# Side-chain recognition between a minibinder and a DUF3775 protein

The target was a DUF3775 domain-containing protein from Acetobacteraceae: MSDSTDDDEFDLGISLETVATVVDHLRAIQDDEGDENIDPDDEEPEEGEEDFDEDTLATFIEELNEDEQAALVALAWTGRGDYEADQWEEAVAMAKERGAGLSTAEYLLQMDMAGDLVAEGLAVFGISVEDVER

The starting design was a helical minibinder of 80 residues: SRRLRRYQIFARILRLFVERGRERAPKEAEKFARALRRFERELRKAEGVSDEEFRRRLKDILREQREAMRGFKELVRARQ

Predicted starting complex, target first:
């Protein structure tokens, strides 16, 4: 049961559908990096295909509000083991203070295995990303 | 195939994008949603076609989606 109005969030600040979709996208980008170079069509895309998946993810994340963006980063840090579930508000506050160097999208795209880390962060809260309807 | 799966994931994030902007720009969101439904239909047809045919079909569709997304994004940002 996936509902955008439910209290599954314990005040996570972002819908589970949105998190799961970002996880899927991050995983697709990172899972394909080594294998993608074997496919010539992926290595040199036609005009209009170039960077479309990273640009699309970045565009989507830019339209999220501050709390949602911080939640994505905090989930990744929680999945990495930097924070426990009972430190959620601290992780979110730190994500908001993370700094002006990289956008949220750039930060997550440069983070090794970010999709898996965000998924693991959800698992710390008892949520399997694979069970989220999207 | 991996390429097909990537585009299926891409379609899902676009659906969320259009839903988030629908109240701000309902007419542009509907235009975007129509393009997205076409994209999703072409992805379902791609099962079983050659990679060459798939790429040829998808080239025009990706360009249409990118243009619709850019127009929608600019419209949403102009509201704020």
């Amino acid at each position: 049961m996936s509902d955008s109005t439910d209290d599954d969030e314990f005040d996570l600040g972002i819908s589970l559908e949105t998190v799961a979709t970002v996880v899927d996208h991050l995983r697709a980008i990172q899972d394909d990096e080594g294998d993608e170079n074997i496919d010539p069509d992926d290595e040199e895309p036609e005009e209009g295909e170039e960077d479309f998946d990273e640009d699309t993810l970045a565009t989507f994340i830019e339209e999220l509000n501050e709390d949602e963006q911080a939640a994505l980063v905090a989930l990744a840090w929680t999945g990495r083991g930097d924070y426990e579930a009972d430190q959620w508000e601290e992780a979110v506050a730190m994500a908001k203070e993370r700094g002006a160097g990289l956008s949220t999208a750039e930060y997550l795209l440069q983070m090794d295995m970010a999709g898996d880390l965000v998924a693991e962060g959800l698992a710390v809260f008892g949520i399997s990303v694979e069970d989220v309807e999207r | 195939s991996r390429r097909l799966r990537r585009y299926q994931i891409f379609a899902r994030i676009l659906r969320l994008f259009v839903e988030r902007g629908r109240e701000r720009a309902p007419k542009e969101a509907e235009k975007f949603a129509r393009a997205l439904r076409r994209f999703e239909r072409e992805l379902r047809k791609a099962e079983g076609v050659s990679d060459e045919e798939f790429r040829r079909r998808l080239k025009d569709i990706l360009r249409e989606q990118r243009e619709a997304m850019r127009g929608f994004k600019e419209l949403v940002r102009a509201r704020q």

The site was largely helical and strongly acidic. Target residues Thr21, His25, Phe52, Thr56, Leu57, Thr59 and Phe60 offered a surface for packing, bordered by carboxylates including Glu17, Asp24, Glu49, Asp53, Glu63 and Glu68. The binder laid its first helix across this surface, with further contacts from its third.

All structures and effects on binding described here were computed rather than measured. Each variant was made from, and compared with, the best design so far, called the incumbent.

## p.Ile9His and p.Leu14Phe

In simulations of the complex, the variant with p.Ile9His and p.Leu14Phe was predicted to bind less favorably than the starting design, which remained the incumbent. In the binder's first helix, Ile9 had rested against target Asp24 and His25, and Leu14 against target Thr56. The variant had no reliable pose. Rigid rings may have fitted poorly where aliphatic side chains had been, but the two effects could not be separated.

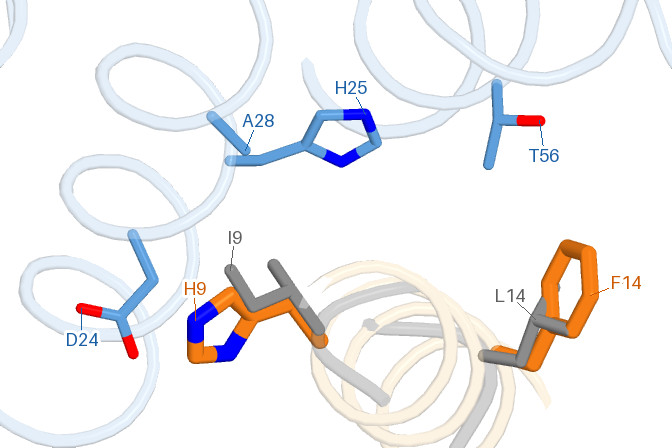
The p.Ile9His and p.Leu14Phe mutations, with old side chains gray, new ones orange, and target Asp24, His25 and Thr56 blue. These views use one predicted model apiece and draw its polar contacts as dashes; the description keeps to bonds found in a majority of the models.

## p.Arg3Tyr and p.Arg6Tyr

By the model's reckoning, the p.Arg3Tyr and p.Arg6Tyr variant was about as good a binder as the incumbent, which stayed. Binder Arg3 had formed a salt bridge with target Glu49, and Arg6 with target Asp32 and Asp53. Tyr3 only grazed target Ile38, while Tyr6 lay against target Ala28 and Asp53, hydrogen-bonding to the latter. That bond and a new bridge from binder Arg66 to target Glu49 may have offset the lost ion pairs.

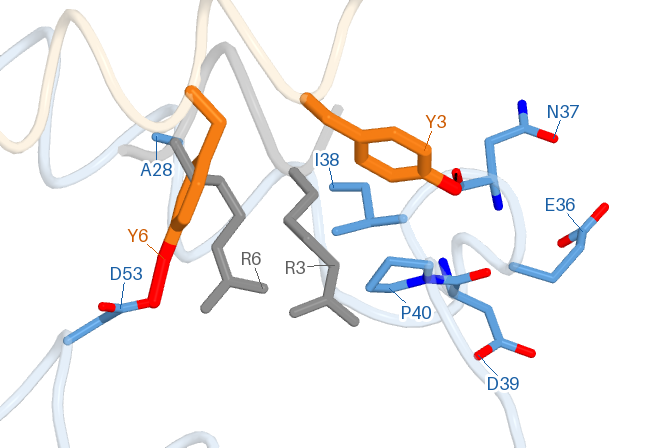
The p.Arg3Tyr and p.Arg6Tyr mutations with target Ala28, Ile38 and Asp53.

## p.Arg2Asp and p.Phe17Arg

Once p.Arg2Asp and p.Phe17Arg were in the sequence, predicted affinity was far lower. Binder Arg2 had paired with target Asp35, and Phe17 had covered target Thr59, Phe60 and Glu63. No dependable arrangement emerged. Plausibly, the aspartate repelled the former partner of Arg2, while the new arginine brought a charge against a nonpolar ring.

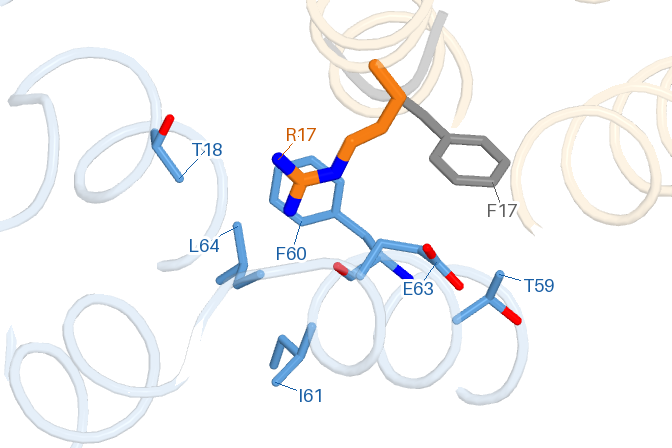
The p.Phe17Arg mutation, overlaid on the earlier pose, with target Thr59, Phe60 and Glu63.

## p.Phe17Arg and p.Arg55Asn

The variant combining p.Phe17Arg with p.Arg55Asn was predicted to bind less favorably than the incumbent. Arg55, in the binder's third helix, had bridged to target Asp41, an ion pair that asparagine cannot form. The new contacts were uncertain. A second setback involving Arg17 suggested that charge was unwelcome there, although this mutation was never tested alone.

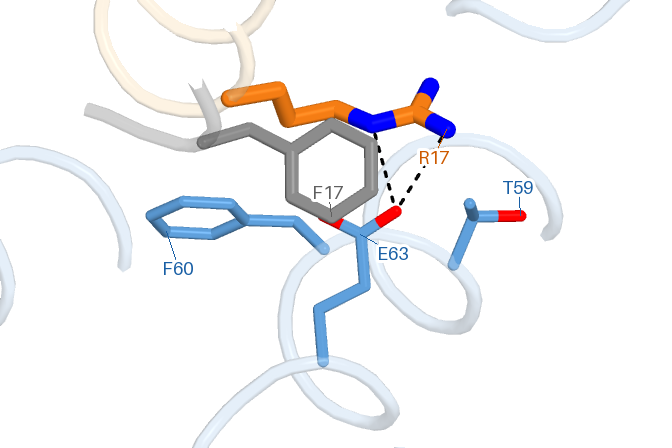
The p.Phe17Arg mutation beside target Thr59, Phe60 and Glu63.

## p.Arg20Lys

The model judged the p.Arg20Lys variant a weaker binder than the incumbent. Binder Arg20 had lain along target Phe60 and Leu64 while forming a salt bridge with target Glu68. With lysine, the binder could not be placed reliably. Because the charge was conserved, the result implied a need for arginine's longer reach or its flat, hydrogen-bonding guanidinium group.

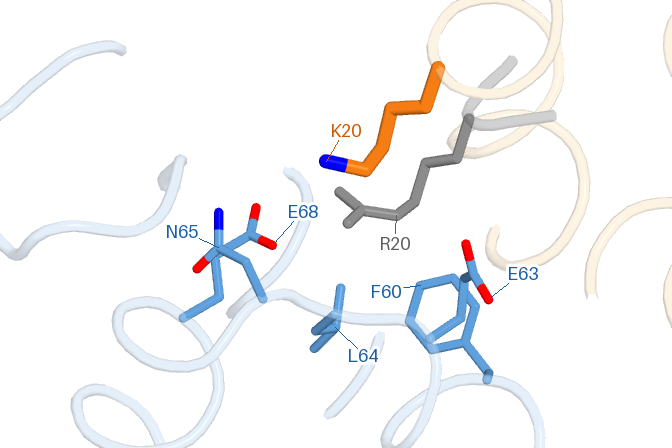
The p.Arg20Lys mutation with target Phe60, Leu64 and Glu68.

## p.Leu16Thr and p.Val76Tyr

With p.Leu16Thr and p.Val76Tyr in place, computed affinity fell sharply. Binder Leu16 had nestled among target Glu17, Thr21 and Phe60, whereas Val76 had only brushed target Glu63. The variant's pose was unresolved. A shorter, polar threonine would probably fill leucine's space poorly, though the bulky tyrosine could also have interfered.

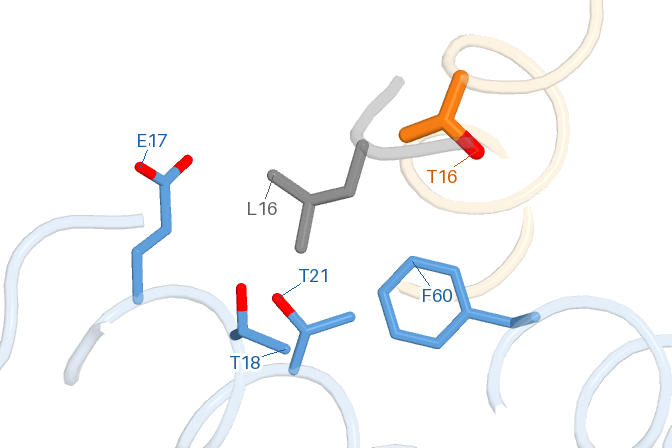
The p.Leu16Thr mutation among target Glu17, Thr18, Thr21 and Phe60.

## p.Arg20Ala

In the simulated complex, the p.Arg20Ala variant was expected to bind far less favorably than the incumbent. No trustworthy pose was found, but a methyl group could hardly replace arginine's packing on target Phe60 and Leu64 or its bridge to target Glu68. The penalty exceeded that for lysine, suggesting that a long cationic chain preserved part of arginine's contribution.

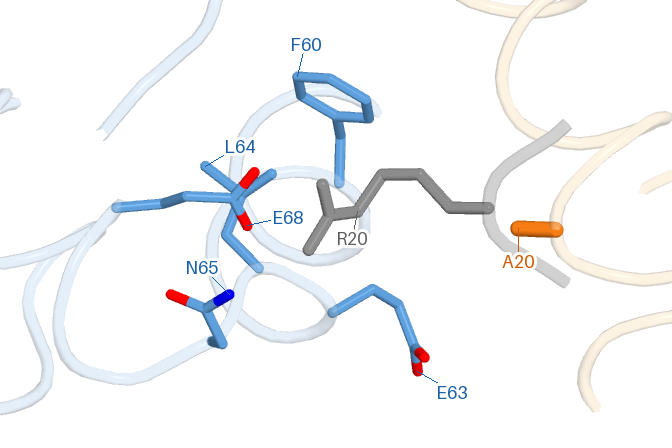
The p.Arg20Ala mutation with target Phe60, Leu64 and Glu68.

## p.Phe10Met and p.Asp51Arg

By the model's reckoning, the p.Phe10Met and p.Asp51Arg variant was a stronger binder, and it became the incumbent. Binder Phe10 had touched target His25 and Phe52, whereas Met10 lay against target Phe52 and Asp53. Binder position 51, previously without a steady partner, now skimmed target Pro40 and Asp41.

The pose also shifted. In the binder's third helix, Phe72 settled onto target Thr56 and Thr59, and Val76 onto Thr59, while binder Tyr7, Arg20 and Lys73 left target Phe52, Phe60 and Thr59, respectively. Flexible methionine may have allowed this reseating, and the charge reversal may have suited the acidic surface, but neither was isolated.

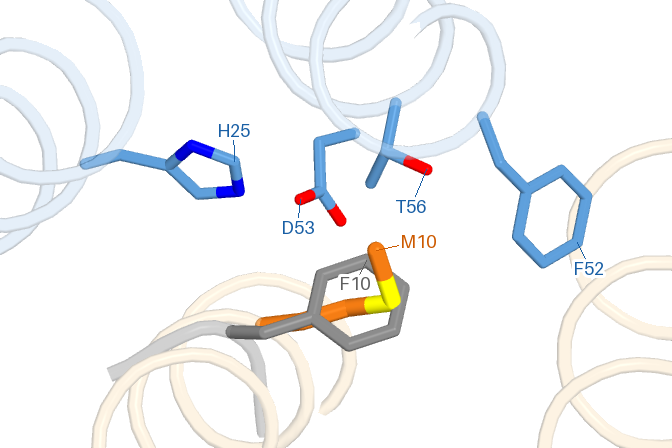
The p.Phe10Met mutation with target His25, Phe52, Asp53 and Thr56.

## p.Leu14Thr, p.Leu16Phe and p.Arg66His

Once p.Leu14Thr, p.Leu16Phe and p.Arg66His were introduced, expected affinity was much lower. Binder Leu14 had contacted target Thr56, and Leu16 target Glu17, Thr21 and Phe60, while Arg66 had no steady partner. The new geometry was uncertain. Both smaller and larger replacements for Leu16 had now accompanied large losses, consistent with a close steric fit, although other mutations were present each time.

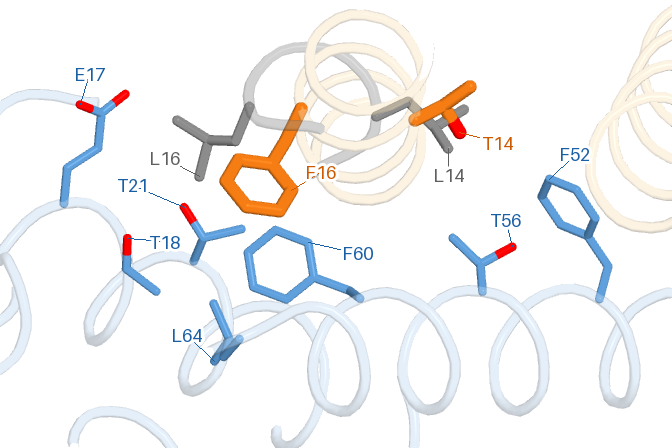
The p.Leu14Thr and p.Leu16Phe mutations with target Glu17, Thr21, Thr56 and Phe60.

## p.Arg2His, p.Met10Lys and p.Arg12Ser

Simulations predicted that the p.Arg2His, p.Met10Lys and p.Arg12Ser variant would bind less favorably than the incumbent. Binder His2 gained contact with target Glu36, and Lys10 kept methionine's packing partners while adding a bridge to target Asp53. However, binder Arg12 had paired with target Glu17 and leaned on target Thr21 and Arg134, whereas Ser12 scarcely reached Thr21. Binder Phe72 and Val76 also lost their packing, though Arg20 and Lys73 regained theirs. The losses apparently outweighed the new ion pair.

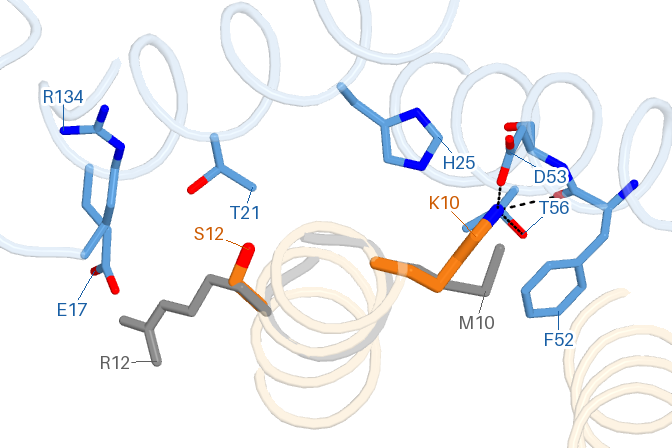
The p.Met10Lys and p.Arg12Ser mutations with target Glu17, Thr21, Phe52, Asp53 and Arg134.

## p.Arg12Thr, p.Ile13Val and p.Arg20Gly

The model rated the p.Arg12Thr, p.Ile13Val and p.Arg20Gly variant a far weaker binder than the incumbent. The binder's arginines had bridged to target Glu17 and Glu68, and Ile13 had sat among target Thr21, His25, Leu57 and Phe60. Every mutation removed side-chain atoms, and no credible pose remained. Given the alanine result, losing Arg20 may have been enough, and glycine also tends to destabilize helices.

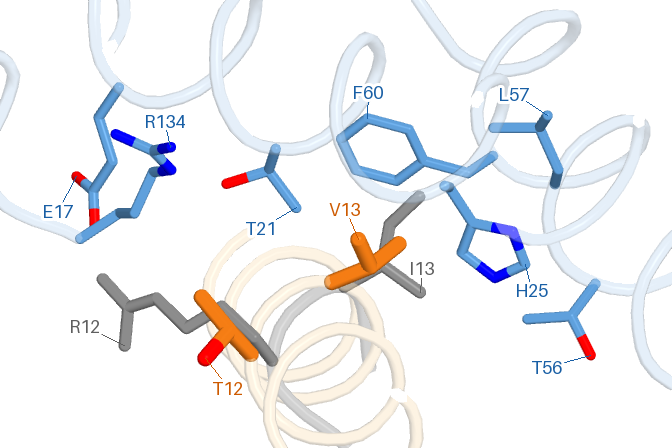
The p.Arg12Thr and p.Ile13Val mutations, overlaid on the earlier pose, with target Glu17, Thr21, His25, Leu57 and Phe60.

## p.Phe72Gln

With p.Phe72Gln in the sequence, predicted affinity dropped steeply. The binder's Phe72 ring had covered target Thr56 and Thr59, and the glutamine variant had no well-defined placement. Threonine carries a methyl group as well as a hydroxyl, so these residues probably offered a partly nonpolar ledge that suited a ring better than an amide. The ring may also have supported the binder's own fold.

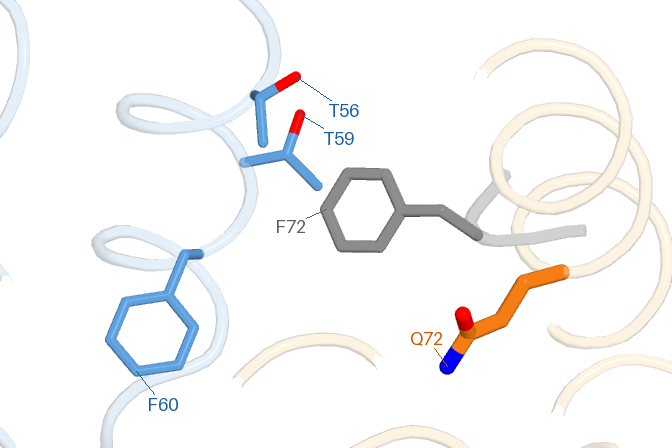
The p.Phe72Gln mutation, overlaid on the earlier pose, with target Thr56, Thr59 and Phe60.

## p.Leu62Lys

In simulations of the complex, the p.Leu62Lys variant was predicted to bind more favorably, and it replaced the incumbent. Leu62, in the binder's third helix, had made only glancing contact with target Glu49. Lys62 formed a salt bridge with target Glu46. The gain probably came from exchanging a little-used hydrophobic group for a positive charge beside an acidic stretch.

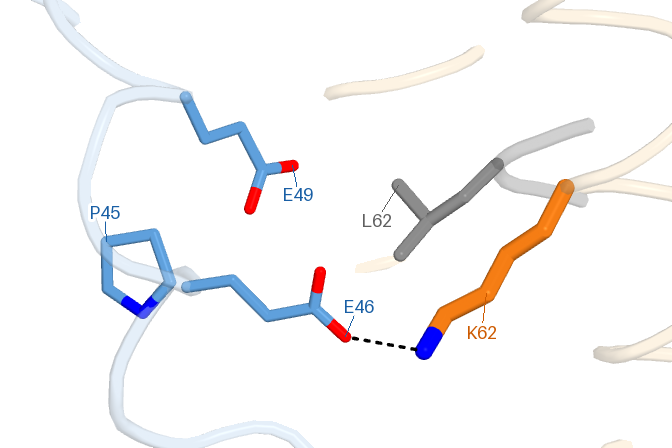
The p.Leu62Lys mutation with target Pro45, Glu46 and Glu49.

## p.Ile13Leu and p.Gly71Leu

By the model's estimate, the p.Ile13Leu and p.Gly71Leu variant was a weaker binder than the incumbent. Binder Leu13 retained isoleucine's contacts with target Thr21, His25, Leu57 and Phe60 and added Thr56. Binder position 71 had no steady target contact before or after. Elsewhere, binder Arg20 left target Leu64, while packing was gained at target Asp32 and Phe52. These contacts did not explain the decline.

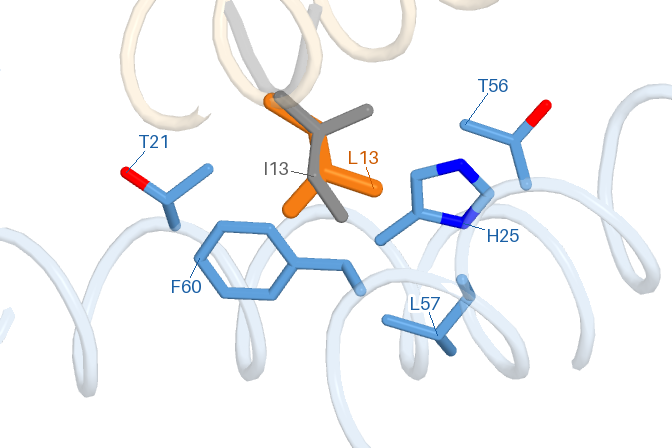
The p.Ile13Leu mutation among target Thr21, His25, Thr56, Leu57 and Phe60.

## p.Ile13Leu, p.Phe17Thr and p.Lys73Glu

Once p.Ile13Leu, p.Phe17Thr and p.Lys73Glu were in the sequence, modelled affinity was higher, and all three were carried forward. Binder Leu13 held target His25, Leu57 and Phe60 but gave up Thr21. Binder Thr17 merely grazed target Phe60, where phenylalanine had spanned Thr59, Phe60 and Glu63. Position 73 of the binder remained without a steady partner. The sparser contacts did not account for the gain, but an aromatic ring at position 17 was evidently dispensable.

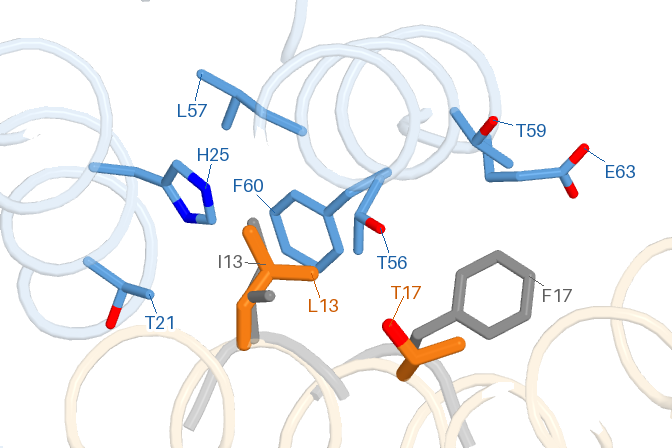
The p.Ile13Leu and p.Phe17Thr mutations with target His25, Leu57, Thr59, Phe60 and Glu63.

## p.Thr17Met and p.Arg79Leu

The p.Thr17Met and p.Arg79Leu variant was predicted to bind more favorably and became the incumbent. Binder Met17 lay against target Phe60 and Glu63, restoring packing that threonine had lacked. Binder Leu79 hardly reached Glu63, with which Arg79 had formed a salt bridge. Meanwhile, binder Arg12 switched from target Asp24 to Glu17 and gained contact with target Thr21, and binder Arg51 left target Asp41. Methionine's long, uncharged chain offered a plausible explanation, though its effect was not isolated.

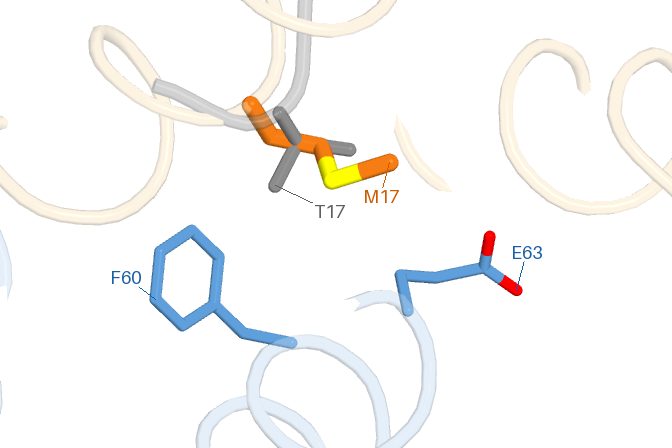
The p.Thr17Met mutation with target Phe60 and Glu63.

## p.Leu13Phe and p.Arg55Lys

The model reckoned the p.Leu13Phe and p.Arg55Lys variant a much weaker binder than the incumbent. Binder Leu13 had fitted among target His25, Leu57 and Phe60, whereas Arg55 had only skirted target Asp41 and Asp42. The variant could not be positioned with confidence. Crowding by the larger ring seemed a likelier cause than the conservative exchange at the periphery.

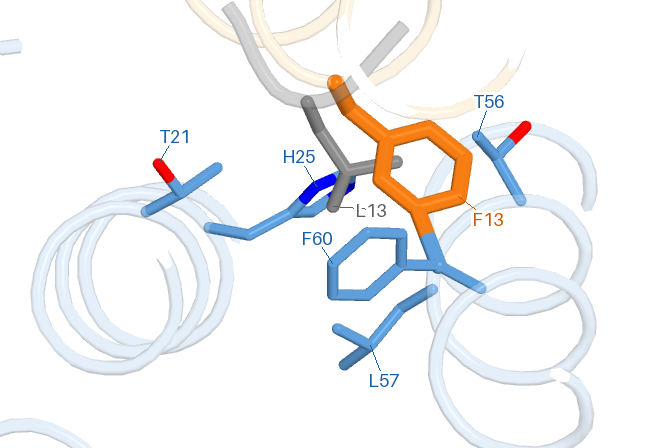
The p.Leu13Phe mutation among target Thr21, His25, Leu57 and Phe60.

## p.Ile9Gln, p.Arg51Leu and p.Lys62Asn

With p.Ile9Gln, p.Arg51Leu and p.Lys62Asn present, predicted affinity was far lower. Binder Gln9 exchanged isoleucine's packing on target Asp24 and His25 for a backbone hydrogen bond with His25. Binder Leu51 brushed target Asp42, where arginine had lacked a steady partner, and Asn62 rested on target Glu46, whereas lysine had by then only grazed Glu49. Binder Arg12 also lost target Glu17 and Thr21. Poorer first-helix packing and reduced positive charge may both have contributed.

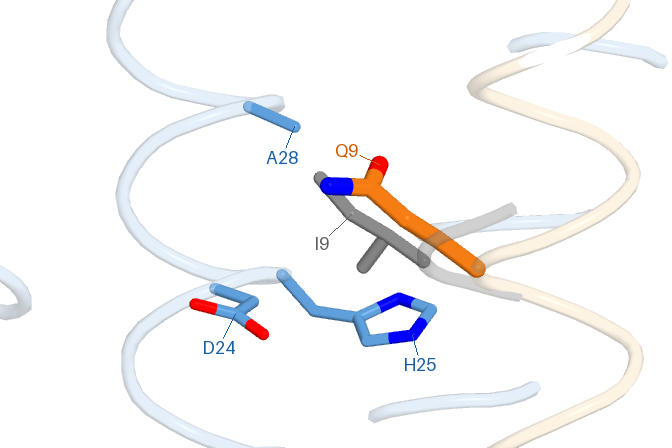
The p.Ile9Gln mutation with target Asp24, His25 and Ala28.

## p.Ile9Arg, p.Met10Gln and p.Pro26Ser

In the simulated complex, the p.Ile9Arg, p.Met10Gln and p.Pro26Ser variant was computed to bind far less favorably than the incumbent. Binder Arg9 kept target Asp24 and His25, adding contact with target Ala28, a backbone hydrogen bond with His25 and a bridge to Glu33. Binder Gln10, however, only skimmed target His25 and methionine's former partners, Phe52 and Asp53. Position 26, in the binder's second helix, made no steady target contact either way. Binder Arg12 moved from target Glu17 to Asp24, and binder Arg20 left target Phe60. The added polar contacts apparently could not replace nonpolar packing.

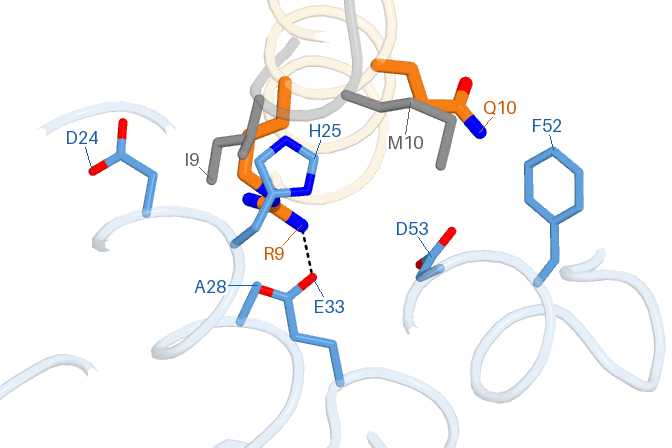
The p.Ile9Arg and p.Met10Gln mutations with target Asp24, His25, Glu33, Phe52 and Asp53.

## The resulting design and the target's preferences

The best design overall carried p.Phe10Met, p.Ile13Leu, p.Phe17Met, p.Asp51Arg, p.Leu62Lys, p.Lys73Glu and p.Arg79Leu. It was predicted to bind far more favorably than the starting design, through a confidently modelled interface.

Its sequence was: SRRLRRYQIMARLLRLMVERGRERAPKEAEKFARALRRFERELRKAEGVSREEFRRRLKDIKREQREAMRGFEELVRALQ

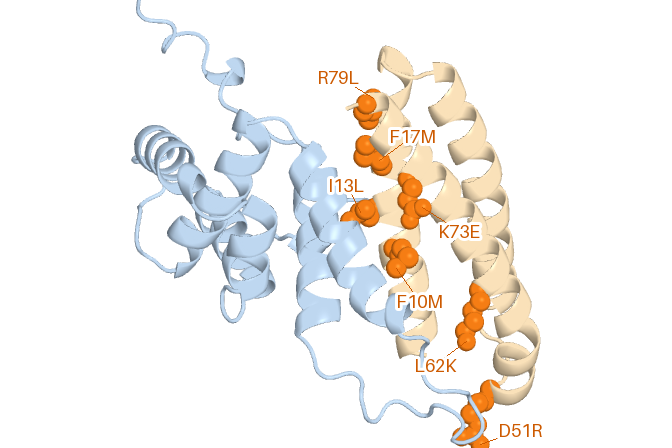
The final complex, with the target pale blue, the binder pale orange, and side chains that differ from the start as orange spheres.

The predictions favored a stripe of medium-sized nonpolar side chains along the binder's first helix. Ile9 lay on target Asp24 and His25, Met10 on target Phe52 and Asp53, and Leu13, Leu16 and Met17 around target Phe60. From the third helix, Met69, Phe72 and Val76 together covered target Phe52, Thr56 and Thr59, with Phe72 supported by a single-mutation comparison.

Around this core, the predictions favored positive charges facing the target's acids. The clearest case was binder Arg20 opposite target Glu68, where even lysine fell short. Binder Arg12 paired with target Glu17, and lysine was preferred to leucine at binder position 62, although its bridge did not persist. Binder Arg3 and Arg6, finally paired with target Asp42 and Asp53, had tolerated joint replacement by tyrosine.

The computed outcomes argued most directly against shortening binder Arg20 or replacing Phe72 with a polar amide. Less certainly, because the mutations came in combination, they disfavored polar or charged residues at binder positions 9 and 10, short ones at 12, aromatic or undersized ones at 13 and 16, and arginine at 17. They favored an added salt bridge when it left the nonpolar packing intact.